# Redesigning an antibody Fv against a Bacillus MazG-like protein

The target is the NTP pyrophosphohydrolase MazG-like domain-containing protein from Bacillus.

Target sequence: MKIQDMEQWVLDTCEREKWELNPATDMNKLIEELGEVSREIRRFHEGRQRPDEDDNLDKKEIIKEIGSEIGDVLFPLIKIANFYGLSLQDCFQIHKEKMEERYKVNPKNE

Starting Fv, numbered sequentially along each chain: VH: QVQLVESGGGVVQPGRSLRLSCAASGFTFSDYAMHWVRQAPGKGLEWVAVITRFGTFISYIESVKGRFTISRDNSKNTLYLQMNSLRVEDTAVYYCALDRFLVIDPRFNWGQGTLVTVSS VL: DVVMTQSPLSLAVTLGQPASISCRSTQSVLNSEGKTYLNWFQQRPGQSPRRLIYKASNRASGVPDRFSGSESGTDFTLKISRVEAEDVGLYYCMQDVKWPYTFGQGTKVEIK

Predicted complex (target, then binder):
């Protein structure tokens, strides 16, 4: 699945479900989902110390939860970007150009 | 300015097919869900079908399911309705309409319609 | 399907007098966020419909302020504060929250 296909699915899903694009509401949801990512990362690194559980099985499940929460972050990001007429590709291109200009030093062979 | 122009209507016998087109201009076509709405002569409005911006969700009224197919081509700014196995009760003016209900100030604009007459 | 029922189906009004059209839905027309998805359309004789009201009470761009919409639960009302000759035509409510979208039967407004 390409990023463009993911964006299209998100936007069509909002239309199907009548979920409005509202940057303030979407930002609140984004903050919630970022908190969930942070919680799952902490779970992965702090581990679970139970005598009856396999640490490797718990970590595999936590990695799945991290992936799920990252997906949940992408959803409101796509909604916010689209409200302003931007794709995720647009957003990253803007960032990439800014970073290349800001940290530009003597380019190789240029 | 927004323009929606339907074409492809005409007189056909029951059981035949027609393909309607709706040419769009004056706006970013891929920002809008597109609809077909029909109005039988002297009757009220009846919503027929929707296709979302990117075509991943499609819905129809029950009476046309399996006979009508809505589609869109975002590169050509065109909405389509393939109407197969036409029945006399499908006789109507068919309007295309744009819809952007995901924004605070949504638009809902109509074309001028194309007449489909199904008669033996 | 959500059934939309309009009343009256025909309305004769004296110029300059108010008019009121009712619409009732058999189900809630709120989305998951509690927003109302109910529209009013006007169709003048020989013309395509145009939207007057969206989300039950908001006038669409270019619609005169003599048109207003209100809601109470599943009951909706379109009011014209002073009917003008150009207000003759058909008026439809439509819900756009659940698939399929559904219209009311229409109300014919005439000058008597």
């Amino acid at each position: 699945m390409k990023i463009q296909d993911m964006e299209q699915w998100v936007l069509d899903t909002c239309e199907r479900e009548k979920w409005e694009l509202n940057p303030a509401t979407d930002m609140n949801k984004l903050i919630e989902e970022l908190g969930e990512v942070s919680r799952e990362i902490r779970r992965f690194h702090e581990g679970r110390q139970r005598p009856d559980e396999d640490d490797n099985l718990d970590k595999k499940e936590i990695i799945k939860e991290i992936g799920s929460e990252i997906g949940d972050v992408l959803f409101p990001l796509i909604k916010i970007a689209n409200f302003y007429g931007l794709s995720l590709q647009d957003c990253f291109q803007i960032h990439k150009e800014k970073m290349e200009e800001r940290y530009k030093v003597n380019p190789k062979n240029e | 300015q927004v323009q929606l122009v339907e074409s492809g209507g005409g007189v056909v016998q029951p059981g035949r097919s027609l393909r309607l087109s709706c040419a769009a201009s004056g706006f970013t076509f891929s920002d809008y869900a597109m609809h077909w709405v029909r109005q039988a002569p002297g009757k009220g409005l009846e919503w027929v079908a929707v296709i979302t911006r990117f075509g991943t969700f499609i819905s129809y009224i029950e009476s046309v399911k399996g006979r009508f197919t809505i589609s869109r081509d975002n590169s050509k700014n065109t909405l389509y309705l393939q109407m197969n196995s036409l029945r006399v009760e499908d006789t109507a003016v068919y309007y295309c309409a744009l819809d952007r209900f995901l924004v605070i100030d949504p638009r809902f604009n109509w074309g001028q319609g194309t007449l489909v007459t199904v008669s033996s | 399907d959500v059934v939309m029922t309009q009343s009256p189906l025909s309305l004769a009004v004296t110029l300059g007098q108010p008019a009121s059209i009712s619409c009732r839905s058999t189900q809630s027309v709120l989305n998951s966020e509690g927003k109302t998805y109910l529209n009013w359309f006007q169709q003048r004789p020989g013309q395509s419909p145009r939207r007057l009201i969206y989300k039950a009470s908001n006038r669409a761009s270019g619609v005169p302020d003599r048109f207003s919409g209100s809601e109470s639960g599943t009951d909706f009302t379109l009011k014209i504060s002073r009917v003008e000759a150009e207000d003759v035509g058909l008026y439809y409510c439509m819900q756009d929250v659940k698939w399929p979208y559904t219209f009311g039967q229409g109300t014919k407004v005439e000058i008597k």

All structures and outcomes here come from computation, with no assay behind any verdict.

## Round 1: light-chain Tyr37Trp

Light-chain Tyr37Trp, in CDR-L1, leaves predicted binding essentially unchanged. The tyrosine hydrogen-bonds to target Glu20 and rests against it. Tryptophan gives up that bond but spreads its larger ring over target Lys18 and Glu20. Nearby, target Lys18 gains a salt bridge to heavy-chain Asp99 and loses its contact with light-chain Trp99. The gains and losses appear to cancel, and the parent sequence stays as it is.

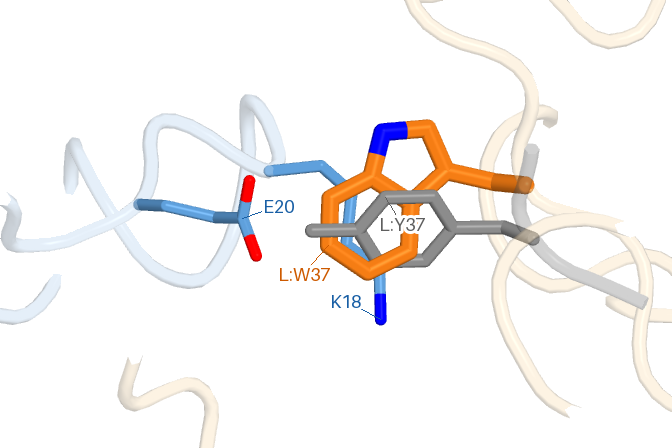
Light-chain Tyr37Trp, with the old side chain in gray, the new one in orange, and target Lys18 and Glu20 in blue. In every panel, a dashed line is a polar contact in that particular model; the text counts only contacts that most of the models share.

## Round 2: light-chain Ser32Tyr and Glu33Lys

Together, light-chain Ser32Tyr and Glu33Lys are disfavored by the calculation and are not kept. In CDR-L1, the serine's hydrogen bond to target Trp19 gives way to tyrosine packing against target Lys18 and Trp19. The new lysine removes a negative charge from beside target Glu20, which might be expected to help, but it forms no salt bridge and only grazes target Thr25. The lost hydrogen bond is a plausible cost, though either change could be responsible.

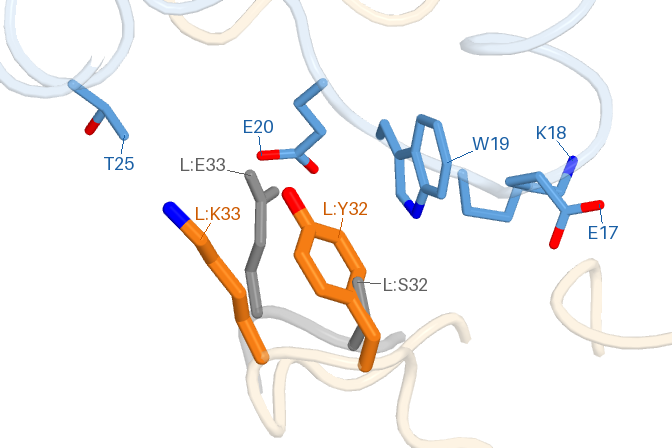
Light-chain Ser32Tyr and Glu33Lys beside target Lys18, Trp19, Glu20 and Thr25.

## Round 3: heavy-chain Phe101His and light-chain Lys55Arg

Heavy-chain Phe101His with light-chain Lys55Arg is predicted to be tolerated, with no gain that would displace the parent sequence. In CDR-H3, phenylalanine lies against target Glu15 and Lys18, whereas the smaller histidine hardly reaches them. In CDR-L2, arginine preserves the salt bridge to target Glu20, suggesting that either positive side chain can serve there.

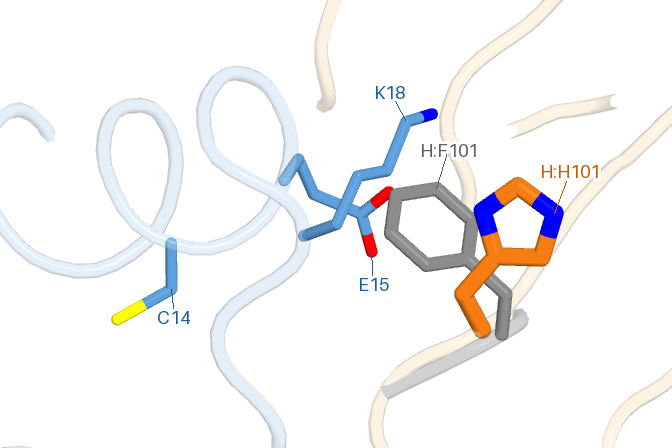
Heavy-chain Phe101His with target Cys14, Glu15 and Lys18.

## Round 4: heavy-chain Ala33Thr and Thr56Val

With heavy-chain Ala33Thr and Thr56Val, predicted binding is improved, and both changes enter the parent sequence. In CDR-H1, alanine scarcely meets target Glu15, while threonine supplies a hydroxyl that hydrogen-bonds to it. In CDR-H2, valine gives up a side-chain hydrogen bond to target Asp12, keeps the backbone bond and packing there, and adds contact with target Trp9. Neighboring heavy-chain Phe57 also settles against target Asp12 and Thr13.

A hydroxyl facing a carboxylate and a nonpolar group facing an indole are both sensible matches, but their contributions cannot be separated here.

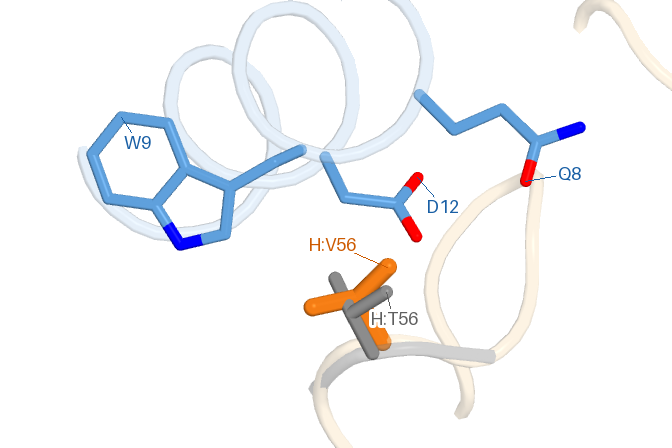
Heavy-chain Thr56Val next to target Gln8, Trp9 and Asp12.

## Round 5: heavy-chain Phe54Lys

Heavy-chain Phe54Lys is predicted to be severely damaging and is discarded. This CDR-H2 phenylalanine covers Gln8, Leu11 and Asp12 on a target helix, and its backbone hydrogen-bonds to that aspartate. The lysine variant cannot be placed reliably on the target, so its contacts are unknown. A flexible, charged chain is probably a poor substitute for a ring lying against leucine.

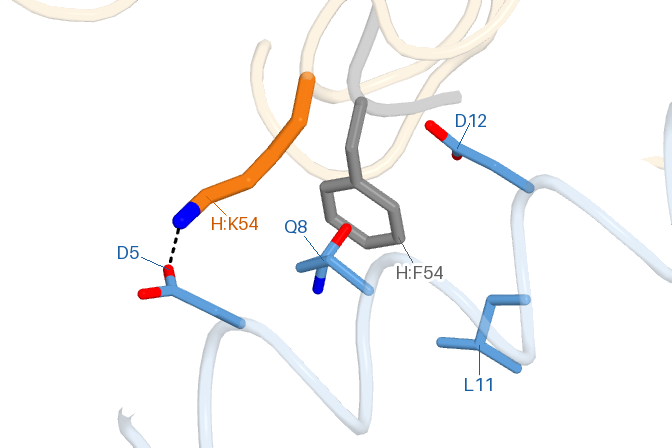
Heavy-chain Phe54Lys with target Asp5, Gln8, Leu11 and Asp12.

## Round 6: heavy-chain Arg100Gln

The calculation disfavors heavy-chain Arg100Gln, so the parent sequence keeps its CDR-H3 arginine. That side chain hydrogen-bonds to target Asn82, whereas glutamine finds no lasting partner on the target. The bond from heavy-chain Arg53 to the same asparagine also disappears. Glutamine may be too short to span the gap.

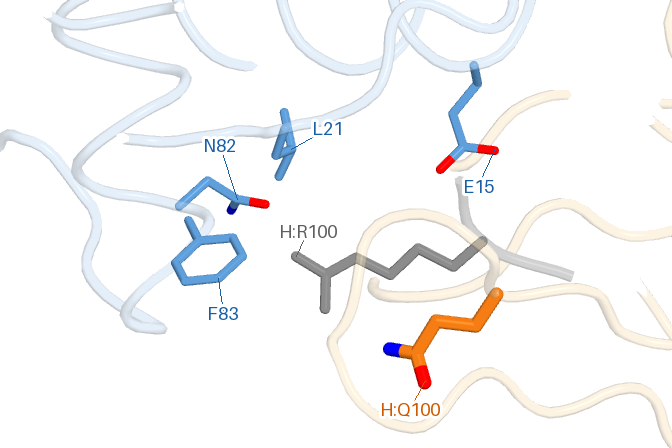
Heavy-chain Arg100Gln with target Glu15, Leu21, Asn82 and Phe83.

## Round 7: heavy-chain Thr33His

Heavy-chain Thr33His is computed to be unfavorable, and threonine stays. Histidine still hydrogen-bonds to target Glu15 and even adds packing against it, so the local contacts do not explain the result. Farther away, light-chain Glu33 leaves target Trp19 and sits near the like-charged target Glu20, which may contribute.

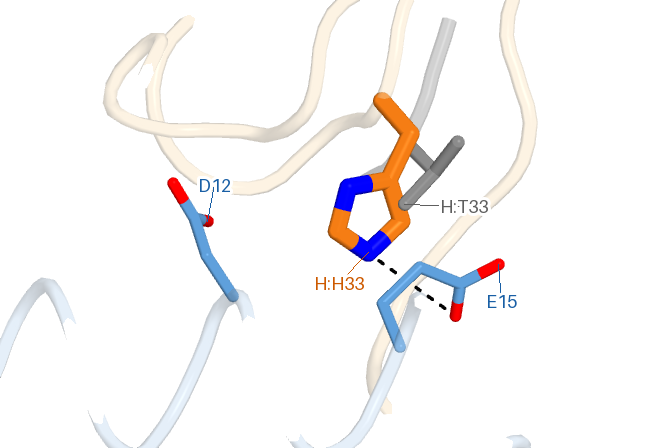
Heavy-chain Thr33His near target Asp12 and Glu15.

## Round 8: heavy-chain Thr52Ile and Asp99Tyr

When heavy-chain Thr52Ile and Asp99Tyr are combined, predicted binding is sharply reduced, and neither is retained. In the parent sequence, the CDR-H2 threonine hydrogen-bonds to target Asp12 and fits against both it and target Glu15. The CDR-H3 aspartate lies near the negative charge of that glutamate. The variant yields no dependable binding arrangement. Losing the hydroxyl or crowding the interface with larger side chains could each account for this.

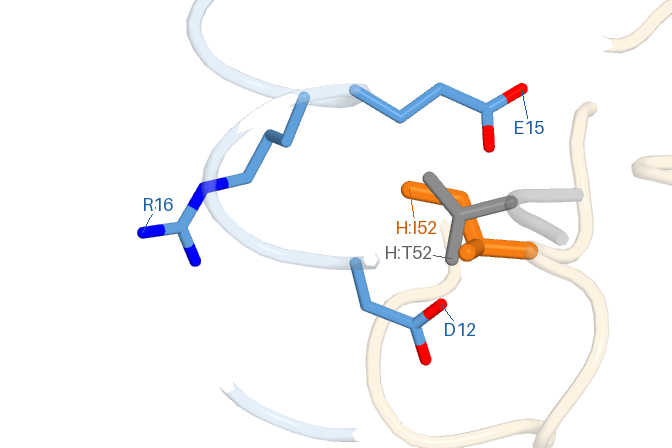
Heavy-chain Thr52Ile with target Asp12, Glu15 and Arg16.

## Round 9: light-chain Tyr37Lys and Tyr101Asp

Light-chain Tyr37Lys plus Tyr101Asp is strongly disfavored by the calculation, leaving the parent sequence in place. At this stage both tyrosines, from CDR-L1 and CDR-L3, press against target Lys18 and hydrogen-bond to it, the first through the lysine's backbone. The variant's position is too uncertain for contacts to be read. Aspartate could in principle pair with the target lysine, but removing both rings and adding a positive charge nearby probably disrupts its pocket.

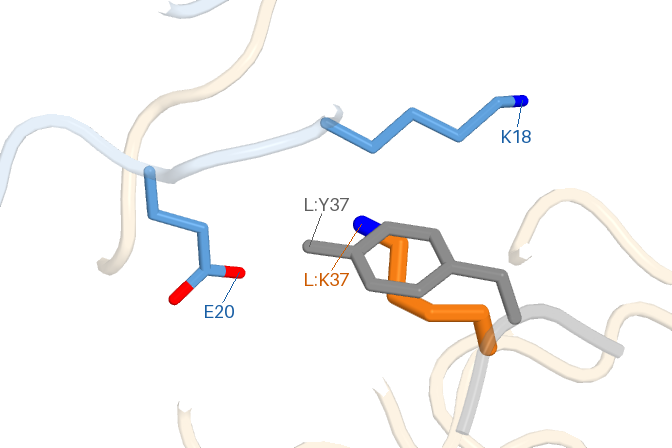
Light-chain Tyr37Lys beside target Lys18 and Glu20.

## Round 10: heavy-chain Thr33Arg and Arg100Pro

The pairing of heavy-chain Thr33Arg and Arg100Pro is computed to be highly unfavorable and is dropped. The new arginine bonds to the backbone of target Glu15, where threonine reaches the side chain, and it brings positive charge close to target Lys18. Proline loses the hydrogen bond to target Asn82 and may also constrain CDR-H3. Heavy-chain Arg53 exchanges its bond to target Asn82 for a salt bridge with target Glu15, and heavy-chain Ile104 parts from target Phe83. Repulsion and the loss of these outlying contacts may both matter.

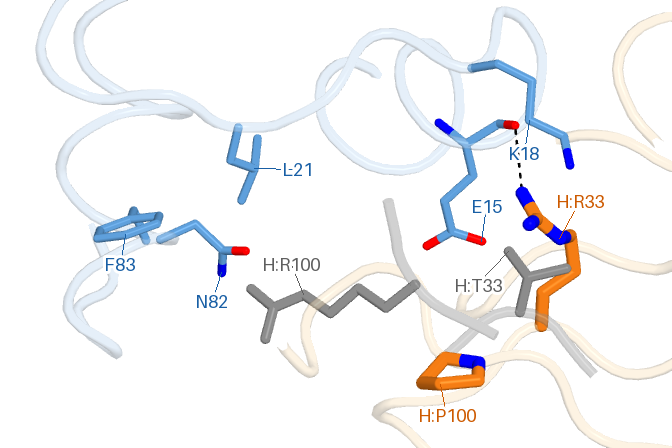
Heavy-chain Thr33Arg and Arg100Pro with target Glu15, Lys18, Asn82 and Phe83.

## Round 11: heavy-chain Val56Met and Phe57Thr

Heavy-chain Val56Met and Phe57Thr together reduce predicted binding and are not carried forward. Methionine extends the valine's packing to target Gln8 but loses the backbone hydrogen bond to target Asp12. Threonine adds its own bond to that aspartate and still meets target Arg16, yet lacks the ring's packing against target Asp12 and Thr13. Heavy-chain Arg53 and Phe54 also lose their backbone bonds to target Asp12, suggesting that the pair unsettles the way CDR-H2 cups the carboxylate.

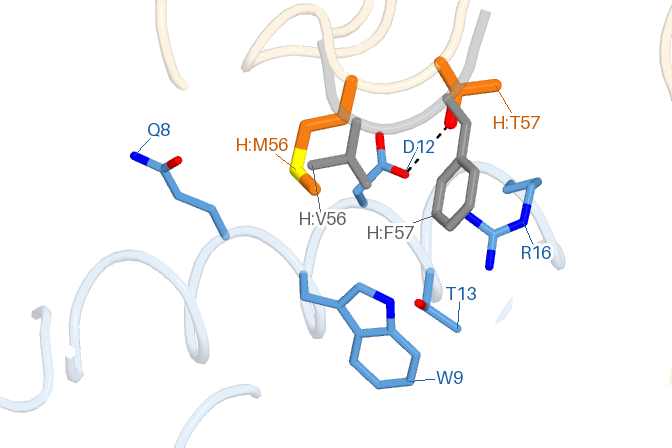
Heavy-chain Val56Met and Phe57Thr along target Gln8, Trp9, Asp12, Thr13 and Arg16.

## Round 12: light-chain Tyr37Phe

Light-chain Tyr37Phe is predicted to be advantageous and joins the parent sequence. Removing the hydroxyl eliminates a hydrogen bond to the backbone of target Lys18, while the ring stays against that residue. No new contact explains the gain. One possibility is that the bond does not repay the cost of burying the hydroxyl. With tryptophan tolerated in round 1, the ring seems to be the useful feature here.

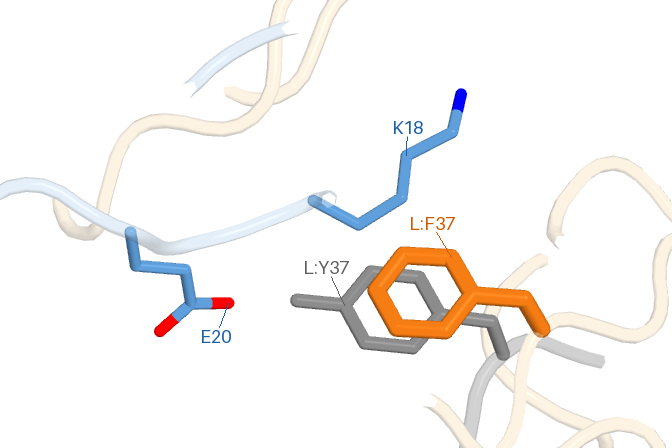
Light-chain Tyr37Phe with target Lys18 and Glu20.

## Round 13: heavy-chain Val103Ala

After heavy-chain Val103Ala, predicted binding is about the same, and the parent sequence retains valine. This CDR-H3 side chain touches target Glu20 and Asn22, while alanine reaches only the asparagine. The extra packing against this target loop appears to be worth little.

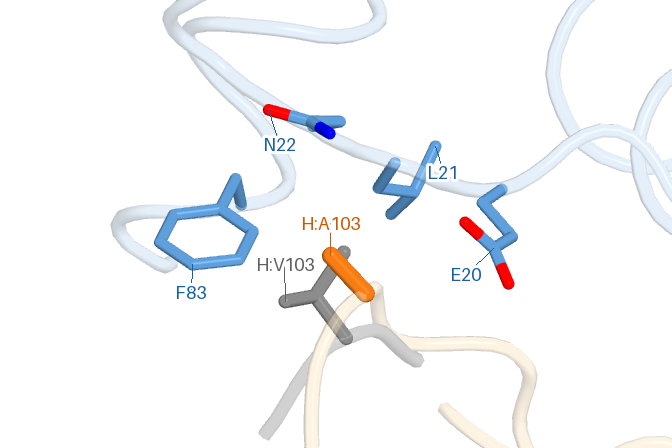
Heavy-chain Val103Ala near target Glu20, Leu21, Asn22 and Phe83.

## Round 14: heavy-chain Asp99Asn

Heavy-chain Asp99Asn is computed to be neutral and is not adopted. In the current parent sequence, the aspartate forms a salt bridge with target Lys18. Asparagine loses it and merely brushes target Glu15, and the bridge from light-chain Asp96 to the same lysine also goes. These ion pairs may offer little net benefit, perhaps because charged groups must shed water to form them.

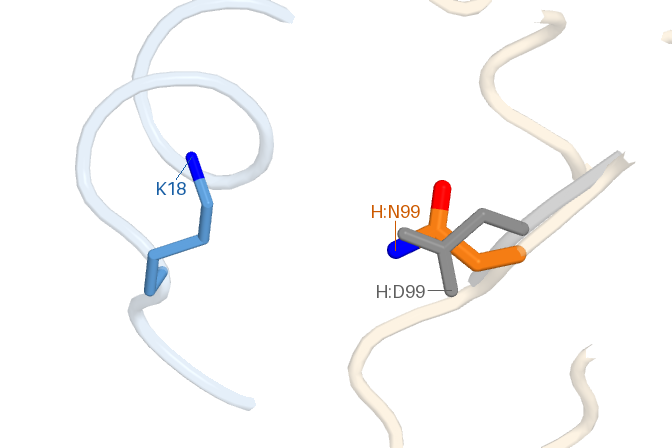
Heavy-chain Asp99Asn beside target Lys18.

## Round 15: heavy-chain Arg100Phe

Heavy-chain Arg100Phe is predicted to be damaging, so arginine remains. Phenylalanine cannot reproduce the hydrogen bond to target Asn82 and makes no persistent contact of its own. Heavy-chain Val103 also loses touch with target Asn22. Taken with round 6, this suggests that neither polarity nor bulk alone replaces arginine's long, charged, hydrogen-bonding side chain.

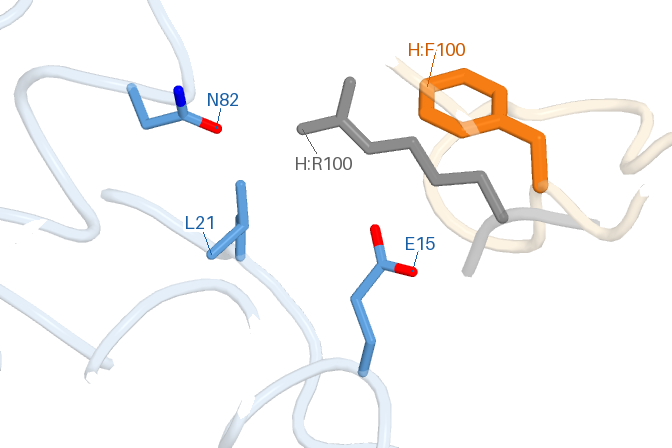
Heavy-chain Arg100Phe with target Glu15, Leu21 and Asn82.

## Round 16: heavy-chain Leu102Gln and Phe108Tyr

Heavy-chain Leu102Gln and Phe108Tyr, both in CDR-H3, are favored by the calculation and pass into the parent sequence. Leucine simply rests against target Leu21. Glutamine keeps that contact, adds one with target Glu20, and hydrogen-bonds to the backbone of target Trp19 and Leu21, although heavy-chain Val103 slips away from target Asn22.

An amide suits a loop with available backbone groups because it can both donate and accept hydrogen bonds. Neither ring at heavy-chain position 108 consistently touches the target, so glutamine is the likelier source of the gain, but it is not tested alone.

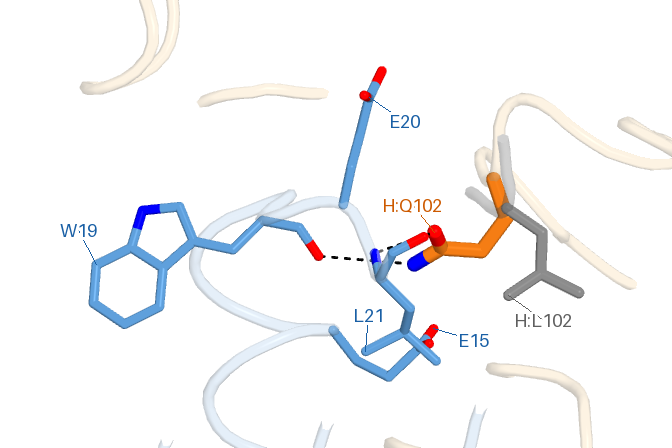
Heavy-chain Leu102Gln with target Glu15, Trp19, Glu20 and Leu21.

## The final design

The best design comes from round 16 and carries heavy-chain Ala33Thr, Thr56Val, Leu102Gln and Phe108Tyr with light-chain Tyr37Phe. Its predicted binding is greatly improved over the start, and its interface is modelled with confidence.

Final sequence: VH: QVQLVESGGGVVQPGRSLRLSCAASGFTFSDYTMHWVRQAPGKGLEWVAVITRFGVFISYIESVKGRFTISRDNSKNTLYLQMNSLRVEDTAVYYCALDRFQVIDPRYNWGQGTLVTVSS VL: DVVMTQSPLSLAVTLGQPASISCRSTQSVLNSEGKTFLNWFQQRPGQSPRRLIYKASNRASGVPDRFSGSESGTDFTLKISRVEAEDVGLYYCMQDVKWPYTFGQGTKVEIK

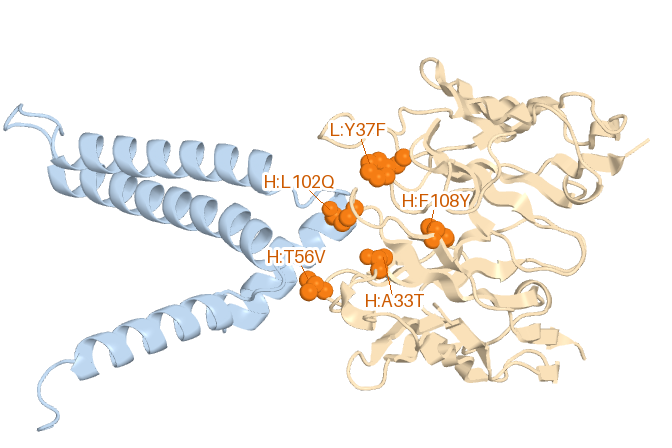
The final complex, with the target in pale blue, the Fv in pale orange and side chains that differ from the start as orange spheres.

## What the predictions favor against this target

Along the target helix, the predictions favor a CDR-H2 that surrounds target Asp12 with backbone hydrogen bonds and the hydroxyl of heavy-chain Thr52. Nonpolar heavy-chain Phe54, Val56 and Phe57 cover the adjacent surface, with the clearest evidence for the ring at position 54. A small hydrogen-bond donor, heavy-chain Thr33, suits target Glu15.

At the target loop, they favor an aromatic ring against target Lys18, best supplied by light-chain Phe37, and probably an amide at heavy-chain position 102 to engage the backbone. The best design also keeps light-chain Ser32 bonded to target Trp19, and positive light-chain Lys35 and Lys55 paired with target Glu20. Arginine is preferred at heavy-chain position 100, although in the final model only heavy-chain Arg53 bonds to target Asn82. Heavy-chain positions 99, 101 and 103 accept the modest substitutions tried.

The calculations argue against lysine at heavy-chain position 54, bulky residues at heavy-chain position 33, and replacing heavy-chain Arg100. Paired changes also caution against disturbing the hydrogen bonds around target Asp12 or exchanging the light-chain rings near target Lys18 for charged side chains.